A binder for this site on a RimJ/RimL family protein N-acetyltransferase from Thalassobacillus faces a mixed chemical problem. Aromatic and aliphatic side chains lie among glutamates and lysines, so it must cover greasy surface without stranding charges.

Target: MFIETERLHIRTFTLQDAQLLMENKSRFFLEKKINYTKEWPSDGLLAWLPLYVESLEADNQEFGFGPWYTTVRSGTALVGDIGFKAVSFYKEQREISYSVVASKRGRGYAQEAVSALTAWAFNQHISLITAQCDRYNTPSLQVLKKCGYRLYGKEGTILLFKKERNRHE

Starting antibody Fv: VH: EVQLQQSGAELVKPGSSVKISCKTSGDTFESFVMNWVKQSHGKSLEWIGNILPFFDKSRYNQKFKGKATLTVDKSSSTAYIQLNSLTSEDSAVYYCARGGNSKDPFRFFYFGYWGQGTTLTVSS VL: DIVMTQSPASLSASVGDTVTITCRASEFIRYRLTWYQQKQGGSPQLLVYAASKLADAVPSRFSGSGSGTQFSLKINRLQPEDFGTYYCQHVKNYQIAFGGGTKLEIK

The two are predicted to dock like this:
């Protein structure tokens, strides 16, 4: 499953994709026809993937509600990863997390990906998406604000954001 | 920083109902799940259920369906457990508990914040 | 439902001893295993999560290990403040259950 935007393909991990990336990074790049980069995957994504595999094994309807990887629409350059983390035992709430590799930052890719994946989630069973961001991470704060996320709280240096599904539907 | 403050001890008669409160300090109440745990005197912990305040939506351990009702008041950042048709077997300490610090990626694997407990004594 | 079996139910030990407490899950839970300490008159307190990660401010004499269905909590060089009751907990597939507890008493 994938989402196409103006400049991006945003693809979810299959069970096999997640296992392959964890097991053999070079083969993942080769099989997915993605240009090799040392910038990805991050340690954060590698810690995330086992949790996603577990959720899929428990309920195959969790497909798409974990990590996704982002490439340019031409199909060969990796941009980063984006996706959802379960923040409760309730399917209607997810936390969005995203990362753009250093060489691809500053081009609006994060905003484009966040906007598209947020819209996709609200067309599913999701009613609330939260996000968190360190107060000193100005680029990420601007992405969240531009995508319509609203500050609702803080904990230490972490700012807490949310976006609710429009009731118009 | 996050603190969970529970209501005081209760001494009640069999057959009655009781409502125990758990107030959350800080800004995280609405989007974090509140759990309730029973501990009978000298015995193990039992998970009762949880509630997500944003949706006012709850899940229960099957053992406690019909016994416990979980509610919230978002305006006061307070969660409640109501226990009905009380018997001596309901005498216990009741805890509210929440997941860990919002910075911790594993914060939903454990209860990082616990209330002080509320002792319920059901006595004829 | 996943059943957590904790052993031993009680244990007597002296200050300075090393003790090991075990927890077995009836089904595969990977590493979703948490340990709590409860001192008399107090609430449970987090010790270890994700099978082996120490919570903040927990002394390094505590260690957790295991995966799948078999898990252990080890306490080296027991201190007077370590006596109390220890509980394991699983959180998997939106299920939450506690082990029966292990009471650690001074000999």
């Amino acid at each position: 499953m994938f989402i196409e935007t103006e400049r991006l393909h945003i693809r979810t991990f299959t069970l096999q994709d997640a296992q392959l990336l964890m097991e053999n990074k070079s083969r993942f790049f080769l099989e997915k026809k993605i240009n090799y980069t040392k910038e990805w995957p991050s340690d954060g994504l590698l810690a995330w993937l086992p949790l996603y595999v577990e959720s899929l094994e428990a309920d195959n309807q969790e497909f798409g509600f974990g990590p996704w990887y982002t490439t340019v629409r031409s199909g060969t350059a990796l941009v980063g990863d984006i996706g959802f983390k379960a923040v409760s035992f309730y399917k209607e709430q997810r936390e969005i997390s995203y990362s753009v590799v250093a060489s691809k930052r500053g081009r609006g890719y994060a905003q484009e990906a966040v906007s598209a994946l947020t819209a996709w989630a609200f067309n599913q069973h999701i009613s609330l998406i939260t996000a968190q961001c360190d107060r000193y991470n100005t680029p990420s704060l601007q992405v969240l604000k531009k995508c319509g996320y609203r500050l609702y709280g803080k904990e230490g240096t972490i700012l807490l954001f949310k976006k609710e599904r429009n009731r118009h539907e | 920083e996050v603190q969970l403050q529970q209501s005081g001890a209760e001494l009640v008669k069999p057959g009655s109902s009781v409502k125990i409160s758990c107030k959350t300090s800080g800004d995280t109440f609405e989007s974090f799940v509140m759990n309730w745990v029973k501990q009978s005197h000298g015995k193990s912990l039992e998970w009762i259920g949880n509630i997500l305040p944003f949706f006012d939506k709850s899940r229960y351990n099957q053992k406690f369906k019909g016994k416990a009702t979980l509610t919230v008041d978002k305006s006061s950042s307070t969660a409640y457990i109501q226990l009905n048709s009380l018997t001596s077997e309901d005498s216990a300490v009741y805890y509210c508990a929440r997941g860990g610090n919002s910075k911790d990626p594993f914060r939903f694997f454990y209860f990082g914040y616990w209330g002080q407990g509320t002792t319920l004594t059901v006595s004829s | 439902d996943i059943v957590m079996t904790q052993s031993p139910a009680s244990l007597s030990a002296s200050v300075g001893d090393t003790v090991t407490i075990t927890c077995r899950a009836s089904e595969f839970i990977r590493y979703r295993l948490t340990w709590y300490q409860q001192k008399q008159g107090g609430s449970p307190q987090l010790l270890v999560y994700a099978a082996s990660k120490l919570a903040d401010a927990v002394p390094s004499r505590f260690s957790g290990s295991g995966s799948g269905t078999q898990f252990s909590l080890k306490i080296n060089r027991l201190q007077p403040e370590d006596f109390g009751t220890y509980y394991c907990q699983h959180v998997k597939n939106y299920q939450i259950a506690f082990g029966g507890g292990t009471k650690l008493e001074i000999k």

All structures and binding outcomes here are computed predictions, not assay measurements. Numbering is sequential along each chain. Antibody residues are marked heavy or light; all others belong to the target. Each mutant is compared with the parent, the best design so far.

## Heavy 52 and 102

Would heavy L52I + S102Y strengthen the grip on the target?

Prediction: No, it weakens greatly. In the parent, heavy Leu52 in CDR-H2 rests against Tyr90, while heavy Ser102 in CDR-H3 hydrogen-bonds to Glu155 and, through its backbone, Gln132. The mutant cannot be placed reliably, so crowding from either substitution is only a guess.

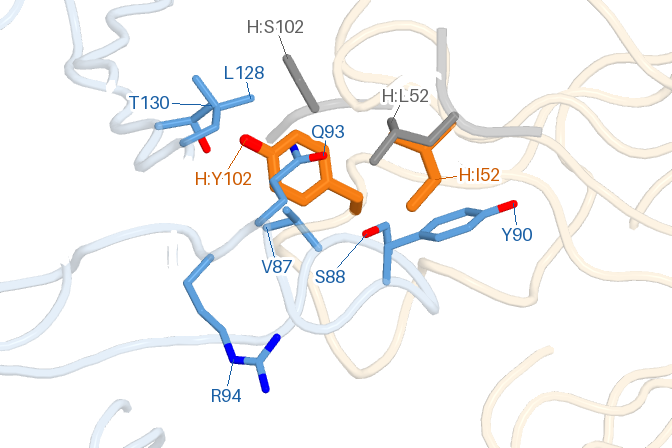
Heavy L52I + S102Y overlaid on the parent's pose near Tyr90 and Gln93, with old side chains gray, new ones orange and target residues blue. Each close-up shows one of several predicted models, with close polar atoms joined by dashes; a bond that most other predictions lack is treated as absent in the text.

## Heavy 102 and 103

If heavy S102G + K103N were made, would binding suffer?

Prediction: No, it improves. Heavy Gly102 keeps the backbone bond to Gln132, heavy Asn103 gives up lysine's contact with Ile158, and heavy Asn101 now lies against Glu155. Glycine's flexibility may help the loop settle, though neither substitution is isolated. This becomes the parent.

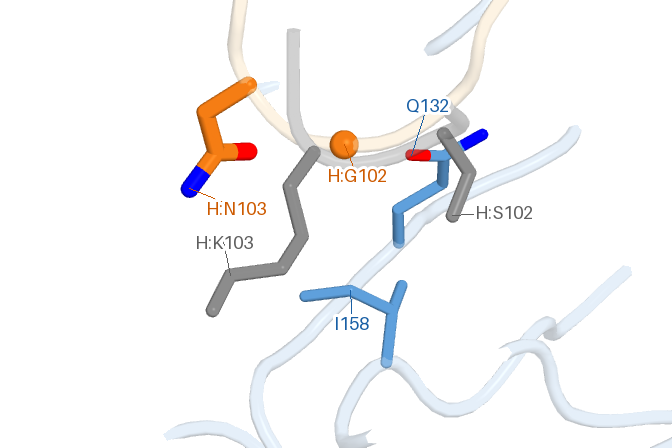
Heavy S102G + K103N near Gln132 and Ile158, with the old binder overlaid on the new pose.

## Heavy 54 and 55

Suppose heavy F54L + F55L were present. Would this be a poorer binder?

Prediction: No, about as good as before. Both CDR-H2 leucines still cover Leu128; heavy Leu54 trades Glu164 for Tyr152, and heavy Leu55 trades Gln93 for Tyr90. Hydrophobic cover seems sufficient without rings. The parent stays.

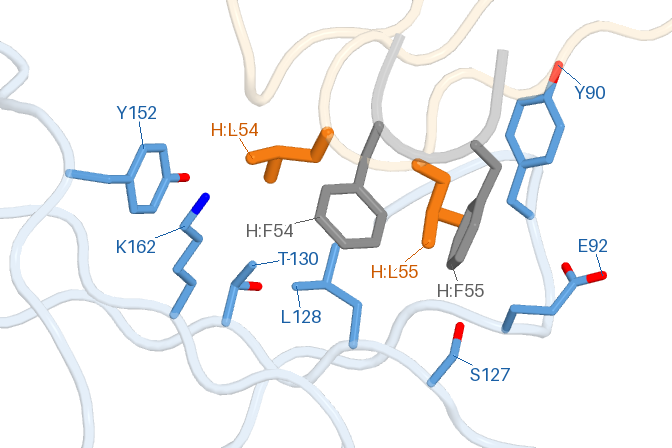
Heavy F54L + F55L near Tyr90, Leu128 and Tyr152.

## Heavy 55 and light 94

Evaluate heavy F55Y + light Y94F: better, worse or equivalent?

Prediction: Much worse. One hydroxyl is added to the ring that touches Glu92, Gln93 and Leu128, and another is removed from the CDR-L3 ring against Phe89. Burying a hydroxyl can be costly, but no trustworthy pose emerges to explain the loss.

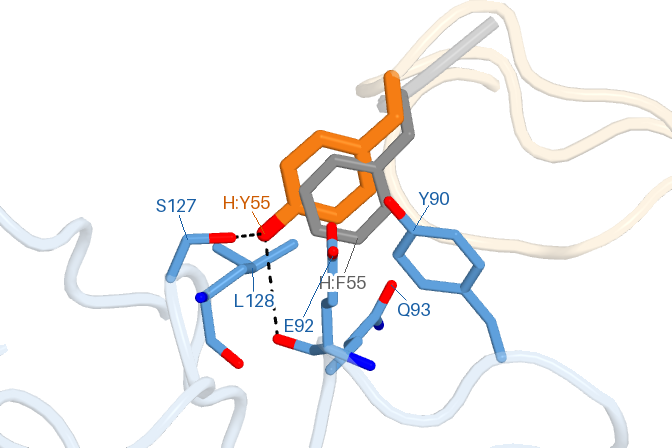
Heavy F55Y near Glu92, Gln93 and Leu128.

## Heavy 54 and 102

Would heavy F54L + G102E tighten the hold?

Prediction: No, it loosens sharply. The parent's contacts here are with Leu128, Glu164 and Gln132; the mutant's are uncertain. Since heavy F54L was tolerated alongside F55L, suspicion falls on the glutamate, which adds bulk and negative charge near Glu155.

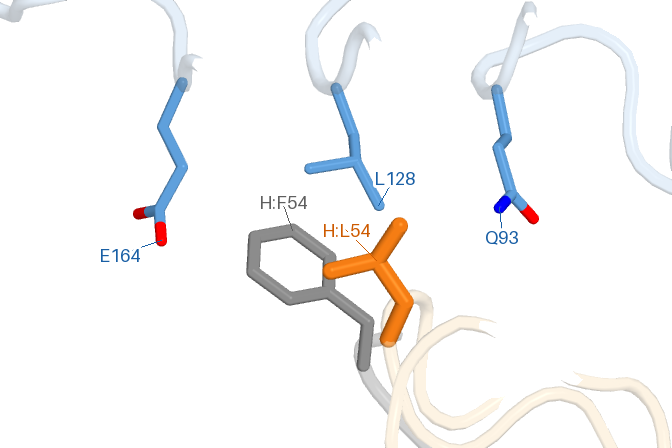
Heavy F54L overlaid on the parent's pose near Leu128 and Glu164.

## Heavy 31

If heavy S31Y were made, would binding suffer?

Prediction: No, it improves greatly. This CDR-H1 serine touches Tyr152 and bonds to Gln93 through its backbone. Tyrosine keeps both, extends over Leu128 and Lys162, and hydrogen-bonds to that lysine. A polar-tipped ring apparently suits this mixed patch, outweighing heavy Glu30's lost salt bridge to Lys162. This becomes the parent.

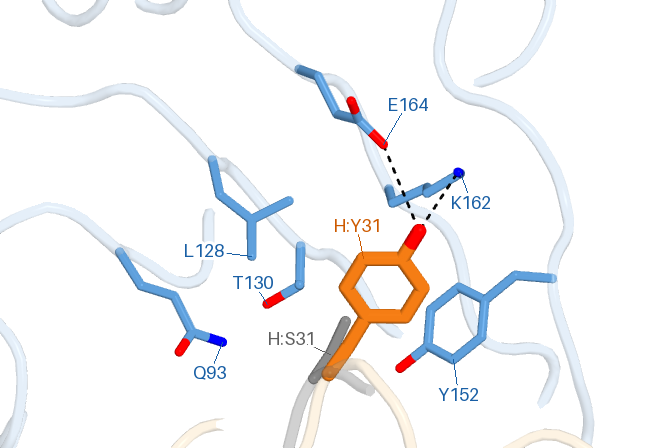
Heavy S31Y near Leu128, Tyr152 and Lys162.

## Heavy 109 and light 94

Suppose heavy F109L + light Y94V were present. Would binding be poorer?

Prediction: No, about the same. Heavy Leu109 in CDR-H3 loses phenylalanine's contact with Leu51, and light Val94 keeps Phe89 but loses Lys91. Neither ring appears essential. The parent stays.

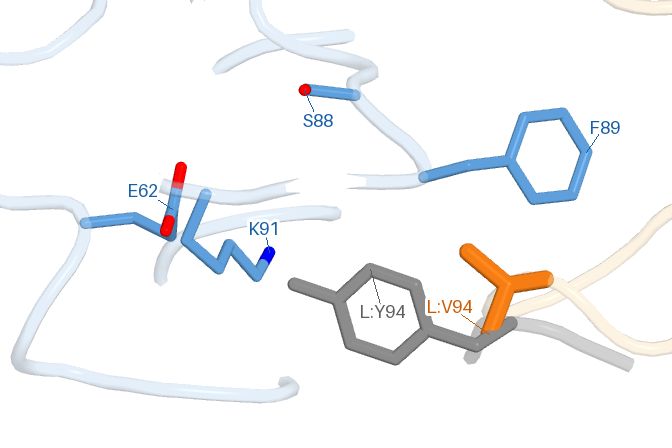
Light Y94V near Phe89 and Lys91.

## Heavy 31 and light 91

Is heavy Y31W + light V91M better, worse or equivalent?

Prediction: Far worse. Heavy Trp31 still covers Leu128, Tyr152 and Lys162 but loses the hydrogen bond to the lysine. Light Met91 in CDR-L3 touches Phe89 as valine does, while light Tyr31 leaves Leu51. The missing bond or the extra bulk at either position could be responsible.

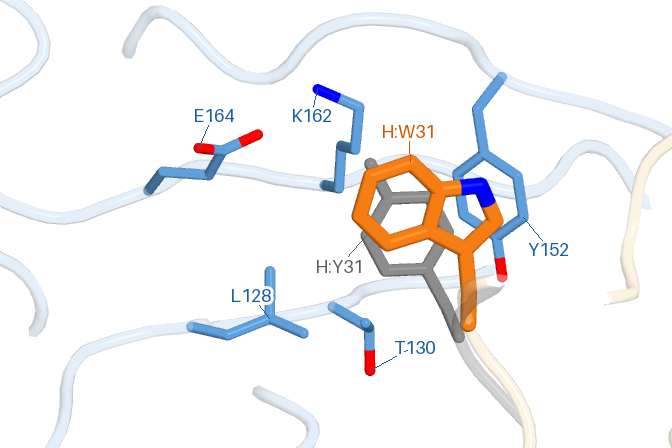
Heavy Y31W near Leu128, Tyr152 and Lys162.

## Heavy 59 and 108

Would heavy R59F + F108K strengthen the grip?

Prediction: No, it stays roughly where it was. Heavy Phe59 in CDR-H2 lies against Phe89 and Tyr90 without arginine's hydrogen bonds. Heavy Lys108 in CDR-H3 gives up Val87 and only grazes Glu95. A new backbone bond between heavy Leu52 and Tyr90 may compensate. The parent stays.

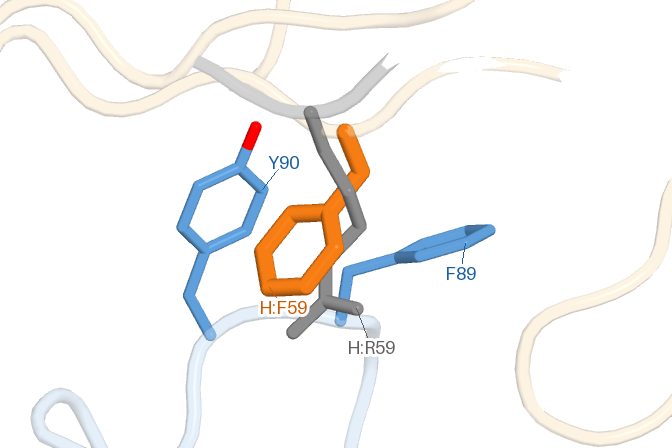
Heavy R59F near Phe89 and Tyr90.

## Heavy 107

If heavy R107Y were made, would binding suffer?

Prediction: No, it holds steady. This CDR-H3 position swaps a salt bridge with Glu95 for a hydrogen bond and adds contact with Lys85. A neutral donor seems an adequate partner for Glu95. The parent stays.

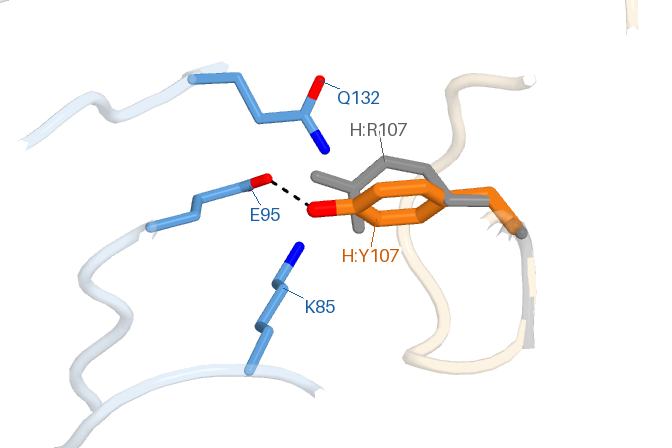
Heavy R107Y near Lys85 and Glu95.

## Heavy 101 and 105

Suppose heavy N101S + P105I were present. Would this be a poorer binder?

Prediction: No, a better one. In CDR-H3, heavy Ser101 preserves asparagine's hydrogen bond to Glu155. Heavy Pro105 only skims Ala47, Leu51 and Lys85, whereas isoleucine settles against Trp48, Leu51 and Lys85, plausibly burying more hydrophobic surface. This becomes the parent.

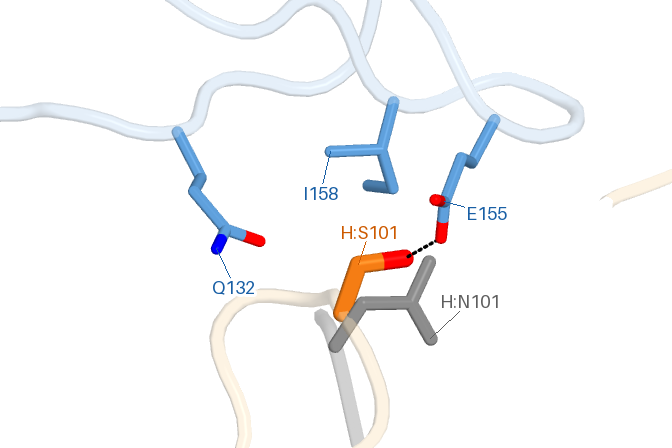
Heavy N101S near Gln132 and Glu155.

## Heavy 101

Evaluate heavy S101N: better, worse or equivalent?

Prediction: Equivalent. Asparagine and serine both hydrogen-bond to Glu155. Because this reversion leaves heavy Ile105 in place, it points to P105I as the source of the previous gain. The parent stays.

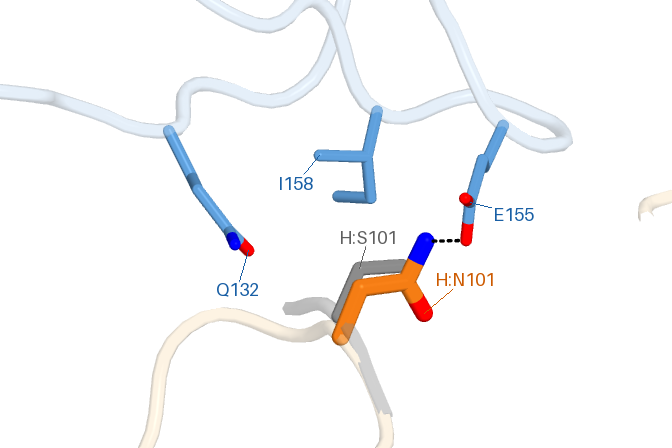
Heavy S101N near Gln132 and Glu155.

## Heavy 101 and 108

Would heavy S101N + F108Y strengthen binding?

Prediction: No, it changes little. Heavy Asn101 now touches Glu155 without a hydrogen bond. Heavy Tyr108 exchanges contact with Lys85 and Val87 for a hydrogen bond to Glu95, apparently an even trade. The parent stays.

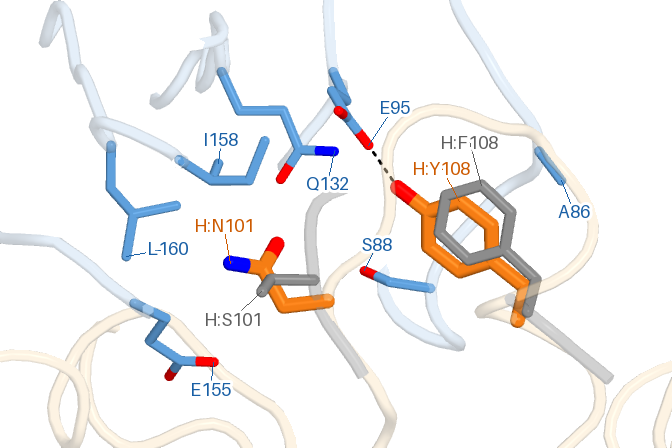
Heavy S101N + F108Y near Glu95 and Glu155.

## Heavy 101 again

If heavy S101R were made, would binding suffer?

Prediction: Yes, it suffers. Despite its complementary charge, arginine loses serine's hydrogen bond and scarcely meets Glu155, while heavy Phe32 leaves Leu160. It is probably too long for a spot that accepts serine and asparagine. The parent stays.

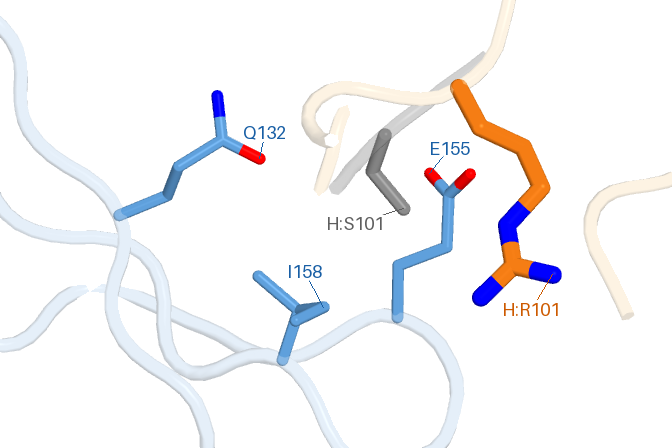
Heavy S101R near Glu155 and Ile158.

## Heavy 113

Suppose heavy Y113W were present. Would binding be poorer?

Prediction: No, about as good. At the end of CDR-H3, tryptophan loses tyrosine's hydrogen bond to Glu155 and merely brushes it. That bond seems dispensable, perhaps because Glu155 has other partners. The parent stays.

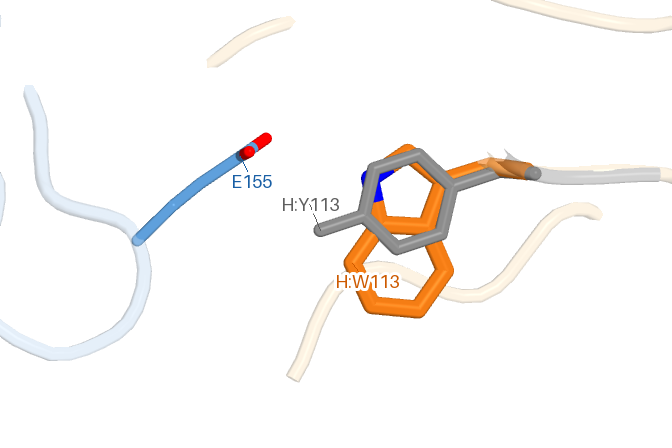
Heavy Y113W near Glu155.

## Heavy 98

Is heavy R98L better, worse or equivalent?

Prediction: Worse. Heavy Arg98, at the base of CDR-H3, forms a salt bridge with Glu155. Leucine makes no lasting target contact, and heavy Ser101 also loses its bond to Glu155. The arginine likely anchors this polar cluster. The parent stays.

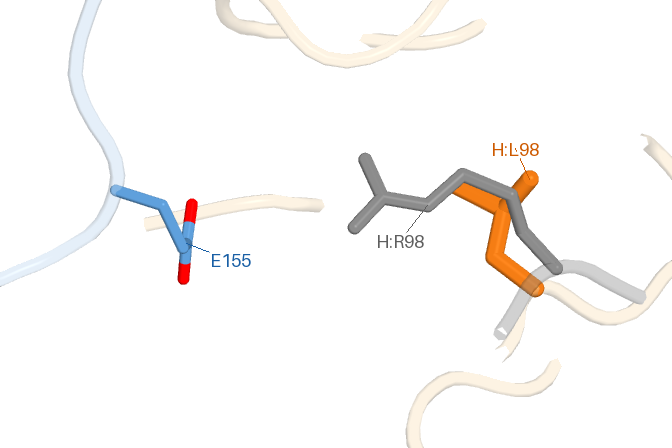
Heavy R98L near Glu155.

## What this target wants

The best design carries heavy S31Y + N101S + S102G + K103N + P105I. It is predicted to bind far better than the start, with a confidently modelled interface.

Final sequence: VH: EVQLQQSGAELVKPGSSVKISCKTSGDTFEYFVMNWVKQSHGKSLEWIGNILPFFDKSRYNQKFKGKATLTVDKSSSTAYIQLNSLTSEDSAVYYCARGGSGNDIFRFFYFGYWGQGTTLTVSS VL: DIVMTQSPASLSASVGDTVTITCRASEFIRYRLTWYQQKQGGSPQLLVYAASKLADAVPSRFSGSGSGTQFSLKINRLQPEDFGTYYCQHVKNYQIAFGGGTKLEIK

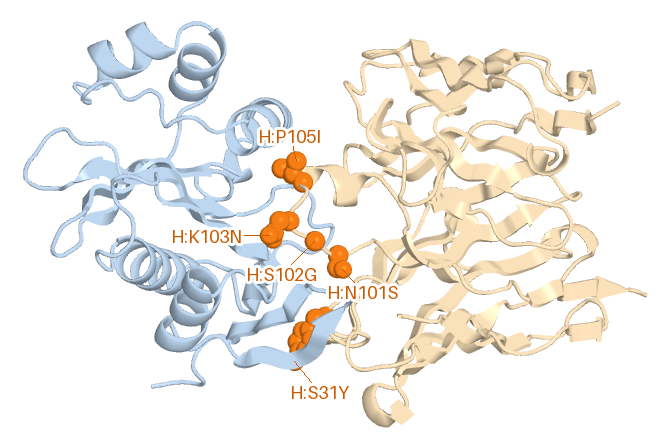
The final complex, with the target pale blue, the binder pale orange and side chains that differ from the start as orange spheres.

The predictions favor tyrosine at heavy 31, covering Leu128 and Tyr152 while bonding to Lys162, and hydrophobic isoleucine at heavy 105 against Trp48 and Leu51. Around Glu155 and Gln132, they favor arginine at heavy 98, a small polar residue at heavy 101, and glycine at heavy 102, introduced together with heavy Asn103.

The modelled interface also cradles Phe89 and Tyr90 between CDR-H2 and CDR-L3, and covers Leu128 with heavy 54 and 55, where phenylalanines or leucines serve. Heavy 59, 107, 108, 109 and 113 and light 94 accept some change without predicted gain.

The predictions argue against removing the charge at heavy 98 or placing arginine at heavy 101. Large residues at heavy 102 are also suspect, as are heavy L52I, heavy F55Y + light Y94F and heavy Y31W + light V91M, although those losses all come from paired substitutions whose individual effects remain unresolved.